# Redesigning a minibinder for a bacterial hydrogenase maturation protease

The target is a bacterial hydrogenase maturation protease.

Target sequence: MTGRILVACVGNVLRGDDGFGVRVAEVLDRDPLPGGVDLIETGIGGMSVVHQLIDRYDALIVVDAVDRGEAPGTVWVLEPEIPEPSEMDPDAWRALFSNLHLAEPYRILLLARSLGVLPGTVRLVGCQPLDAETHGEGLSEPVARAVAIAARQVRRLAEQALAVATAPAGATPVAG

Starting binder sequence: SESESESEEDEIFRMMAAILRKLRRRNGLSEEAEERIIEIFRFILLLFLGDGDDAEAAFERFIALARRR

Predicted complex (target, then binder):
Amino acid sequence: MTGRILVACVGNVLRGDDGFGVRVAEVLDRDPLPGGVDLIETGIGGMSVVHQLIDRYDALIVVDAVDRGEAPGTVWVLEPEIPEPSEMDPDAWRALFSNLHLAEPYRILLLARSLGVLPGTVRLVGCQPLDAETHGEGLSEPVARAVAIAARQVRRLAEQALAVATAPAGATPVAG
Amino acid sequence: SESESESEEDEIFRMMAAILRKLRRRNGLSEEAEERIIEIFRFILLLFLGDGDDAEAAFERFIALARRR
Repeated sequence: MTGRILVACVGNVLRGDDGFGVRVAEVLDRDPLPGGVDLIETGIGGMSVVHQLIDRYDALIVVDAVDRGEAPGTVWVLEPEIPEPSEMDPDAWRALFSNLHLAEPYRILLLARSLGVLPGTVRLVGCQPLDAETHGEGLSEPVARAVAIAARQVRRLAEQALAVATAPAGATPVAG
Repeated sequence: SESESESEEDEIFRMMAAILRKLRRRNGLSEEAEERIIEIFRFILLLFLGDGDDAEAAFERFIALARRR
């Protein structure tokens, strides 16, 4: 029995808290994820995630810093809502795609869905940056403290996704 | 910043071409499906590069790669 789970850590180490996902990837590299879980780190542009997804995965876990108006360093896990692109309304699709400039992971996910390579299960592990502006180099203290917390959540989610891929129906946790 | 911007363009462009080639190999895209994917990539280039000559030039380079015989 085999499942294929992709963990994609997004960000840019040169832009303060936007380096959060890369720092989580560093933690996960030191204590390798289970077999069946691939870890990729995106550089600038993030499109390598879409290219990897063409090889088909059962689940995608994206790690990124996302401003949701919470206390800095807050870590959360959610299922992002990714709309189906309409084939008959290119202007609405453009507006949606442009409107996602603040949340790069959603643009990447919309592209993956548009190309038919988005897995059926998608999770976003996010962290609230210190503020809306770039912090310069390095992570702010609250976000730096969140790296280990997020890495543990990613490991748990990846293990759960593998278990679902190999277990009888109904093994999903309560939120399932 | 200018050097970083050109590196980002090259990476995005290269990845778009790689994605299209991989999709062709796996799916054998119809002409209509390929045109739709290329239009999606056009909008992505406009978003990353903005309107203007740079985006149009990048799109033309991508189209040339996408139309390999």

All structures and outcomes here come from computer prediction, and none has been measured experimentally.

## R26K, F43N, I44R and F48W

The variant with R26K, F43N, I44R and F48W ranks about level with the starting design, which remains the parent sequence. Binder Lys26 still rests on target Ile54 and adds a salt bridge to Asp55. On the binder's second helix, Asn43 gives up the phenylalanine's contact with target Trp93, while Arg44 keeps target Phe97 but loses Leu111. The new tryptophan finds no lasting partner. Gains and losses may cancel.

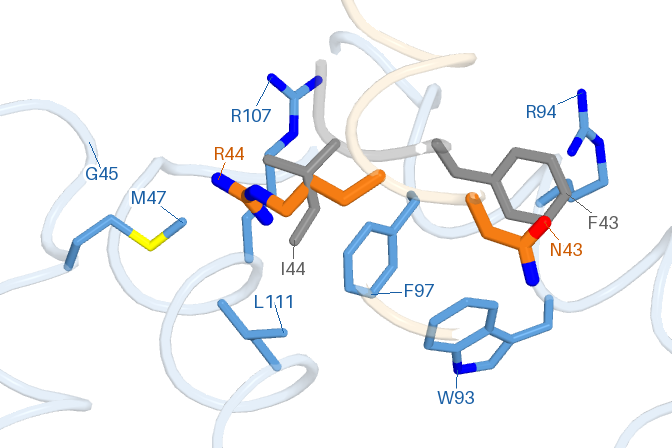
I44R and F43N near target Trp93, Arg94, Phe97 and Leu111, with old side chains in gray, new ones in orange and target residues in blue. Dashes in these pictures mark polar contacts in a single prediction; only those that persist from model to model count as bonds in the text.

## E8F and I12V

Together, E8F and I12V have a neutral predicted effect and are not kept. Binder Glu8 lies against target Ile44, a contact the phenylalanine fails to hold, and the shorter Val12 only grazes target Met47. Neither original contact appears essential.

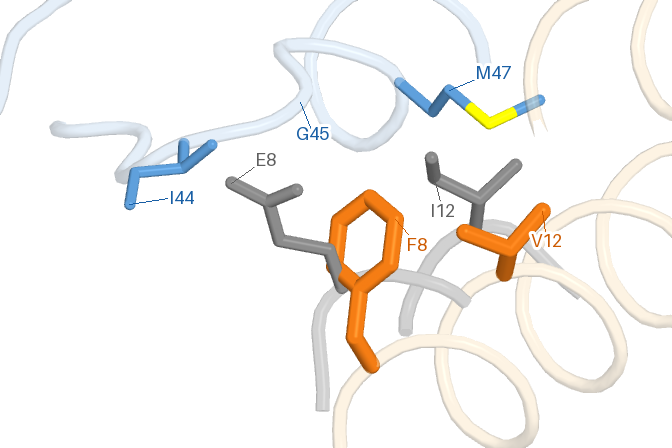
I12V and E8F beside target Ile44, Gly45 and Met47.

## M16W and I19W

With M16W and I19W, the design is expected to be a much weaker binder. In the parent sequence, Met16 touches target Met47, and Ile19 nestles among target Met47, Val50, His51 and Ile54. The variant cannot be placed reliably on the target. Two tryptophans may be too bulky for this snug patch, and the parent sequence stays.

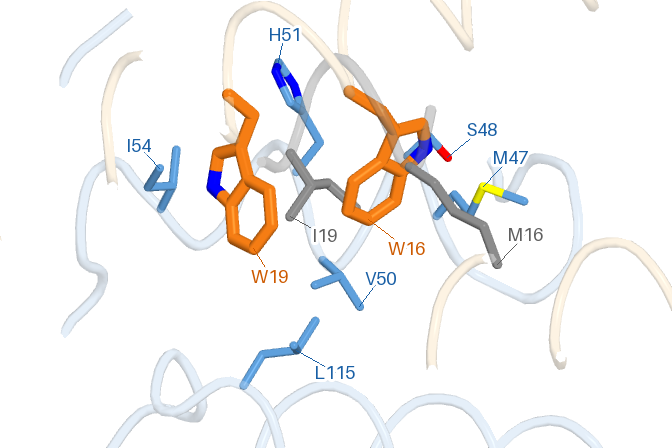
I19W and M16W with target Met47, Val50, His51 and Ile54.

## I19Q, I37V, F43V and L47F

Combining I19Q, I37V, F43V and L47F is computed to be strongly unfavorable, and the set is dropped. The variant's binding position is uncertain, so only the old contacts offer clues. Glutamine brings a polar amide into the largely hydrophobic site of binder Ile19. The other replacements alter side chains that meet target Leu115, Trp93 and Phe97, so the damage could be shared.

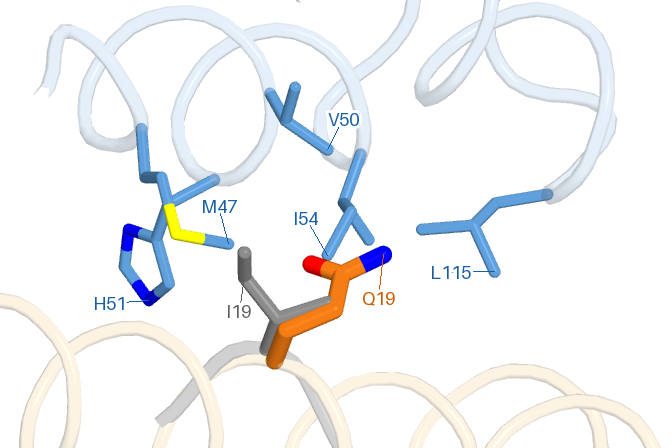
I19Q near target Met47, Val50, His51 and Ile54, with the variant superimposed on the parent's pose.

## E11K, I12E, I19M and R36E

The variant carrying E11K, I12E, I19M and R36E ranks far lower and is discarded. No dependable arrangement of the complex emerges. Binder Glu11 and Arg36 only skim the target in the parent sequence, whereas Ile12 and Ile19 both lean on target Met47. Adding charge there and trading a branched side chain for flexible methionine could disturb the packing, though the charge reversals may also matter.

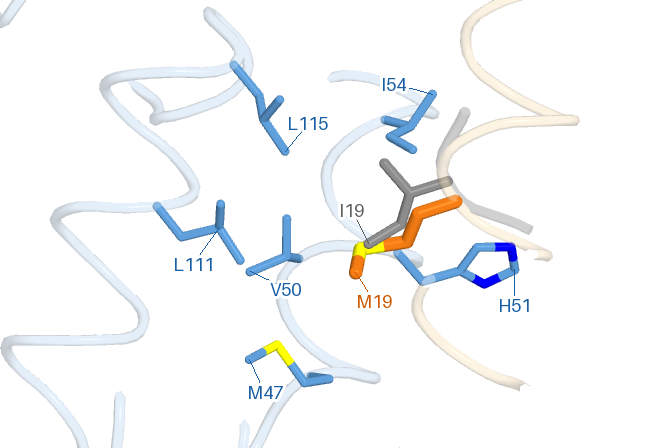
I19M with target Met47, Val50, His51 and Ile54.

## E8F, I37V, I40V and F48W

Predicted binding is essentially unchanged by E8F, I37V, I40V and F48W, so the parent sequence stands. Binder Phe8 again loses target Ile44, while Val37 retains target Leu115. Binder position 40 shifts from target Trp93 to Leu111 and Leu115, and the new tryptophan reaches target Gly45 and Met47. The contacts are rearranged with no evident net benefit.

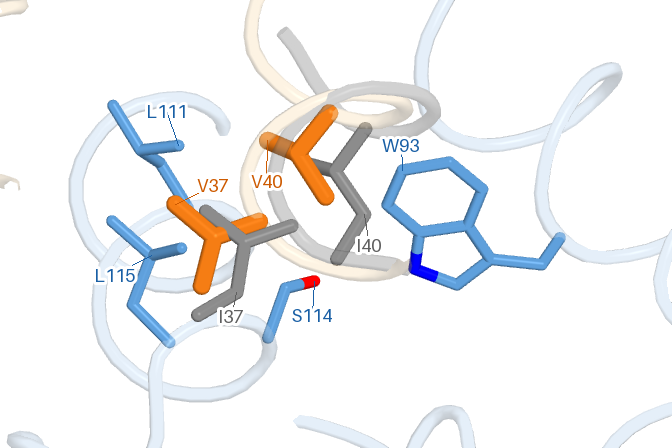
I40V and I37V near target Trp93, Leu111 and Leu115.

## E4S and F41I

The pair E4S and F41I is predicted to impair binding and is not adopted. Binder Glu4, in a loop, and Phe41, on the second helix, make only glancing contacts, the former with target Arg15 and the latter with Leu111 and Leu115. Both replacements lose these. Elsewhere, packing against target Arg94 and Ser98 disappears, although binder Phe48 gains target Met47. The second helix may be sitting differently.

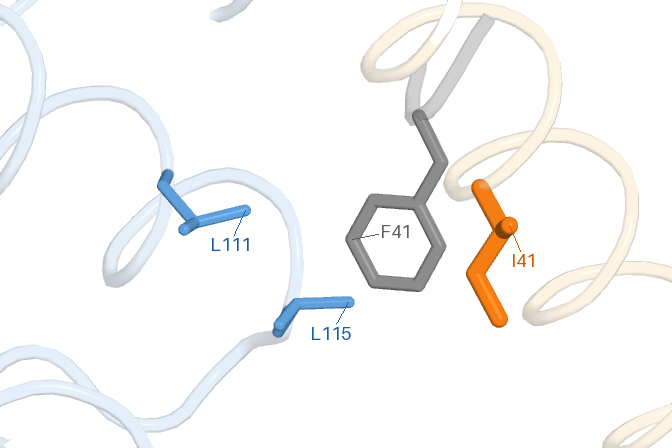
F41I beside target Leu111 and Leu115.

## F43N and I44F

With F43N and I44F, the variant ranks higher and becomes the parent sequence. Binder Ile44 touches target Phe97 and Leu111, whereas the larger Phe44 spans target Met47, Arg107 and Leu111. Binder Ile40 and Phe41 also settle against target Leu115 and Leu111, respectively. Binder Asn43 keeps target Trp93, though packing on Arg94 and Ser98 is lost. The aromatic ring plausibly fills the space between target helices better, but neither replacement is tested alone.

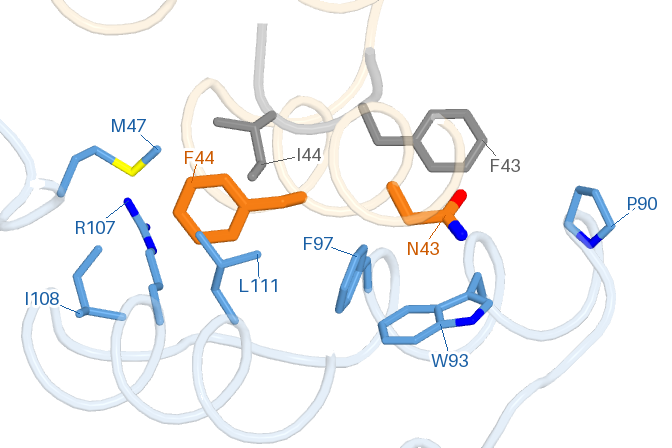
I44F and F43N with target Met47, Trp93, Phe97, Arg107 and Leu111.

## M15V, M16I, L47F and F48Q

For M15V, M16I, L47F and F48Q, the predicted effect is strongly negative, and none is retained. In the parent sequence, both methionines touch target Met47, and Met15 extends to target Ser48 and His51. Valine and isoleucine branch near the backbone and have less reach, which may spoil that fit. With no trustworthy placement of the variant, the replacements facing target Phe97 and Arg107 remain suspects too.

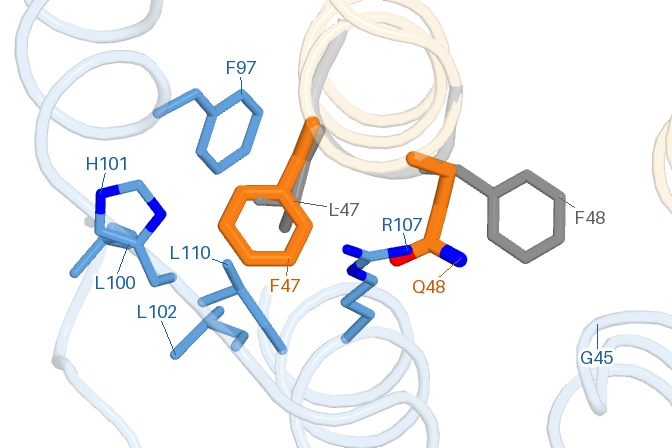
L47F and F48Q near target Phe97 and Arg107, with the variant overlaid on the parent's pose.

## L23N, E39M, R42K and L47D

Introducing L23N, E39M, R42K and L47D is computed to be unfavorable, leaving the parent sequence in place. Binder positions 39 and 42 make no lasting target contact before or after. Binder Asn23 and Asp47 still meet target Ile54 and Phe97, respectively, but polar groups probably suit these hydrophobic partners less well than leucine does. Binder Asn43 also slips off target Trp93.

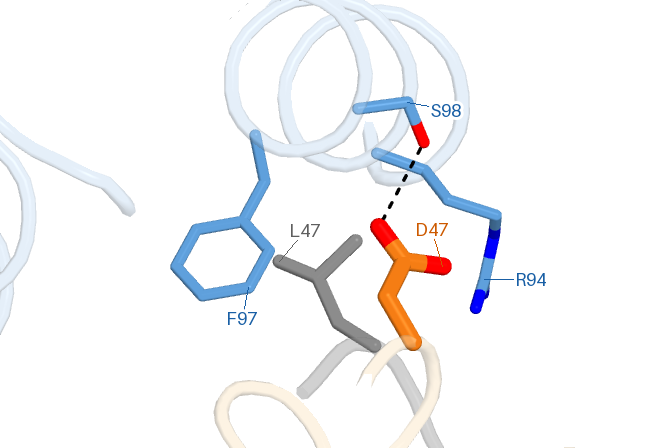
L47D near target Arg94, Phe97 and Ser98, with the old binder superimposed on the new pose.

## F13A, N27Y, L47A and F48Y

The variant with F13A, N27Y, L47A and F48Y is expected to be a much stronger binder, and it takes over as the parent sequence. On the binder's first helix, Asn27 has no stable target partner. The longer Tyr27 hydrogen bonds to the backbone of target Ile54 and to Arg56, and also lies against that arginine.

Binder Ala47 preserves the contact with target Phe97 despite its size, Tyr48 only brushes the target, and position 13 stays outside the interface. Tyr27 offers the likeliest explanation, although its contribution is not isolated.

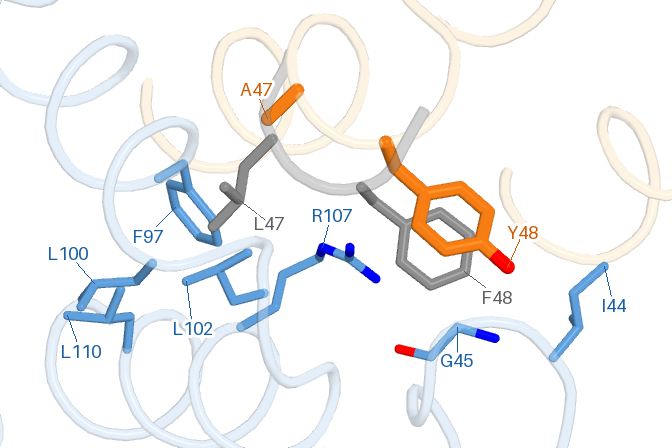
L47A and F48Y near target Ile44, Gly45, Phe97 and Arg107.

## E8D, E11Y, R36V and F44P

Together, E8D, E11Y, R36V and F44P are predicted to impair binding severely and are set aside. Binder positions 8 and 11 keep touching target Ile44, and position 36 remains unengaged. Binder Pro44, however, loses the phenylalanine's contacts with target Met47 and Arg107. Proline also disrupts helices, which could explain why binder Ile40 and Asn43 let go of target Trp93. Binder Met16 loses target Met47 as well.

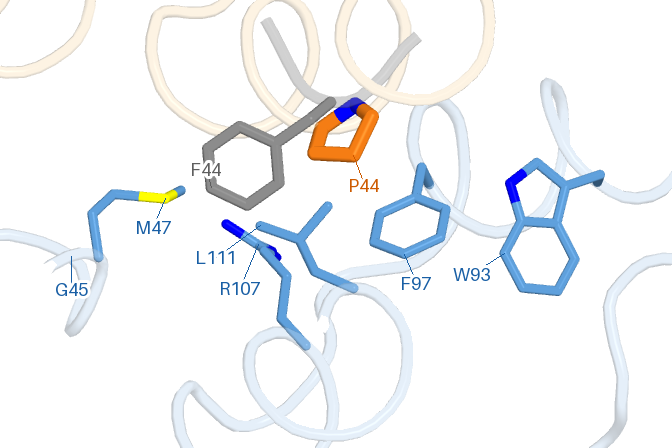
F44P among target Met47, Trp93, Phe97, Arg107 and Leu111.

## I12M and D53G

The replacements I12M and D53G leave the ranking about where it is and are not carried forward. Binder position 12 trades target Ile44 for Met47, one hydrophobic partner for another. Position 53, on the binder's third helix, has no persistent target contact in either form.

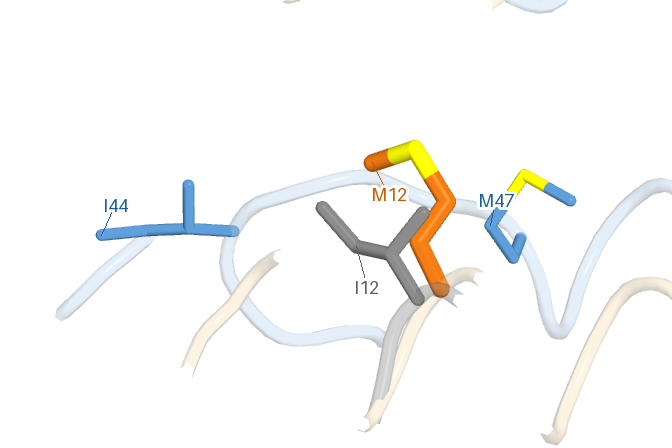
I12M beside target Ile44 and Met47.

## E8V, M15Q, R26M and I37L

With E8V, M15Q, R26M and I37L, the design ranks much lower, so the parent sequence holds. Binder Val8 and Leu37 keep their predecessors' partners, but Gln15 loses target Ser48 and His51, retaining only Met47. Binder Met26 cannot form the arginine's salt bridge to target Asp55 and scarcely reaches Ile54. The hydrogen bond from binder Asn43 to target Arg94 also goes. The losses at positions 15 and 26 are plausible causes.

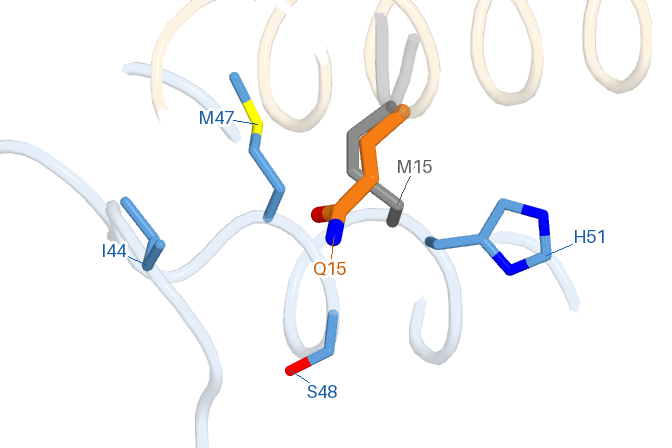
M15Q with target Met47, Ser48 and His51.

## S5E, I12K, A33E and N43S

The combination of S5E, I12K, A33E and N43S is computed to be neutral and is not kept. Binder positions 5 and 33 remain unengaged, and Ser43 gives up target Trp93 and Arg94. Binder positions 8, 11 and 12 all stop resting on target Ile44. These losses do not explain the level result, unless the contacts contribute little.

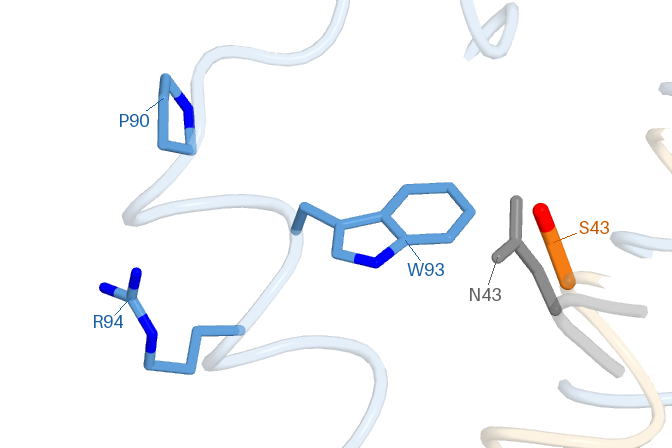
N43S near target Pro90, Trp93 and Arg94.

## K22I, R26E, R36E and Y48D

The predicted effect of K22I, R26E, R36E and Y48D is sharply negative, and the variant is dropped. In the parent sequence, Lys22 and Arg26 both form salt bridges with target Asp55, and the lysine hydrogen bonds to the backbone of target His51. Isoleucine can do neither, and glutamate at position 26 may repel the aspartate. This remains an inference, because the variant's position on the target is unresolved and two other acidic residues arrive with it.

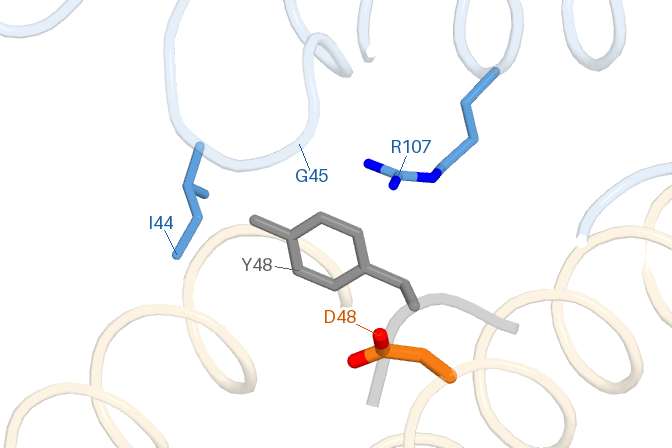
Y48D near target Ile44, Gly45 and Arg107, with the variant aligned to the parent's pose.

## The design with F13A, N27Y, F43N, I44F, L47A and F48Y

The best design overall carries F13A, N27Y, F43N, I44F, L47A and F48Y. It ranks far higher than the start, and its interface is predicted with confidence.

Final binder sequence: SESESESEEDEIARMMAAILRKLRRRYGLSEEAEERIIEIFRNFLLAYLGDGDDAEAAFERFIALARRR

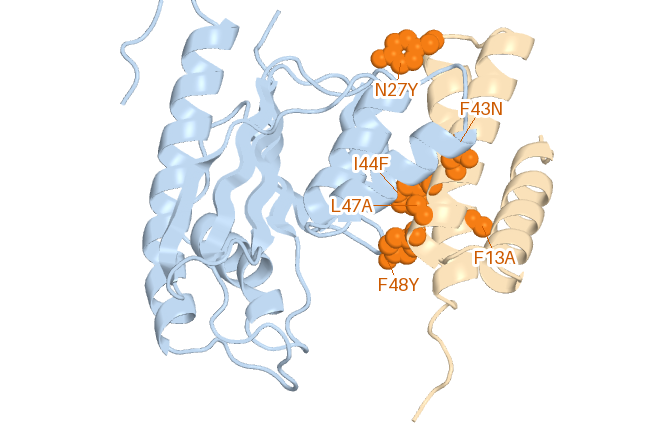
The whole final complex, with the target in pale blue, the binder in pale orange and side chains that differ from the start as orange spheres.

## What this target wants from a binder

On the binder's first helix, the predictions favor flexible, hydrophobic Met15 and Met16 and a compact Ile19 against the target helix running from Met47 to Ile54. Further along, they favor positive charges at binder positions 22 and 26 beside target Asp55, and a tyrosine at 27 that can hydrogen bond to target Ile54 and Arg56.

On the second helix, they favor an aromatic Phe44 among target Met47, Phe97, Arg107 and Leu111, supported by hydrophobic binder residues at 37, 40 and 41 near target Leu115. Alanine appears sufficient at binder position 47, and positions 8, 12 and 43 tolerate some variety.

The lower-ranked variants argue against replacing binder Ile19, shortening Met15, putting proline at 44, making positions 23 and 47 polar, or removing the positive charges facing target Asp55. Each of those changes comes bundled with others, so these cautions are inferences from the combined predictions.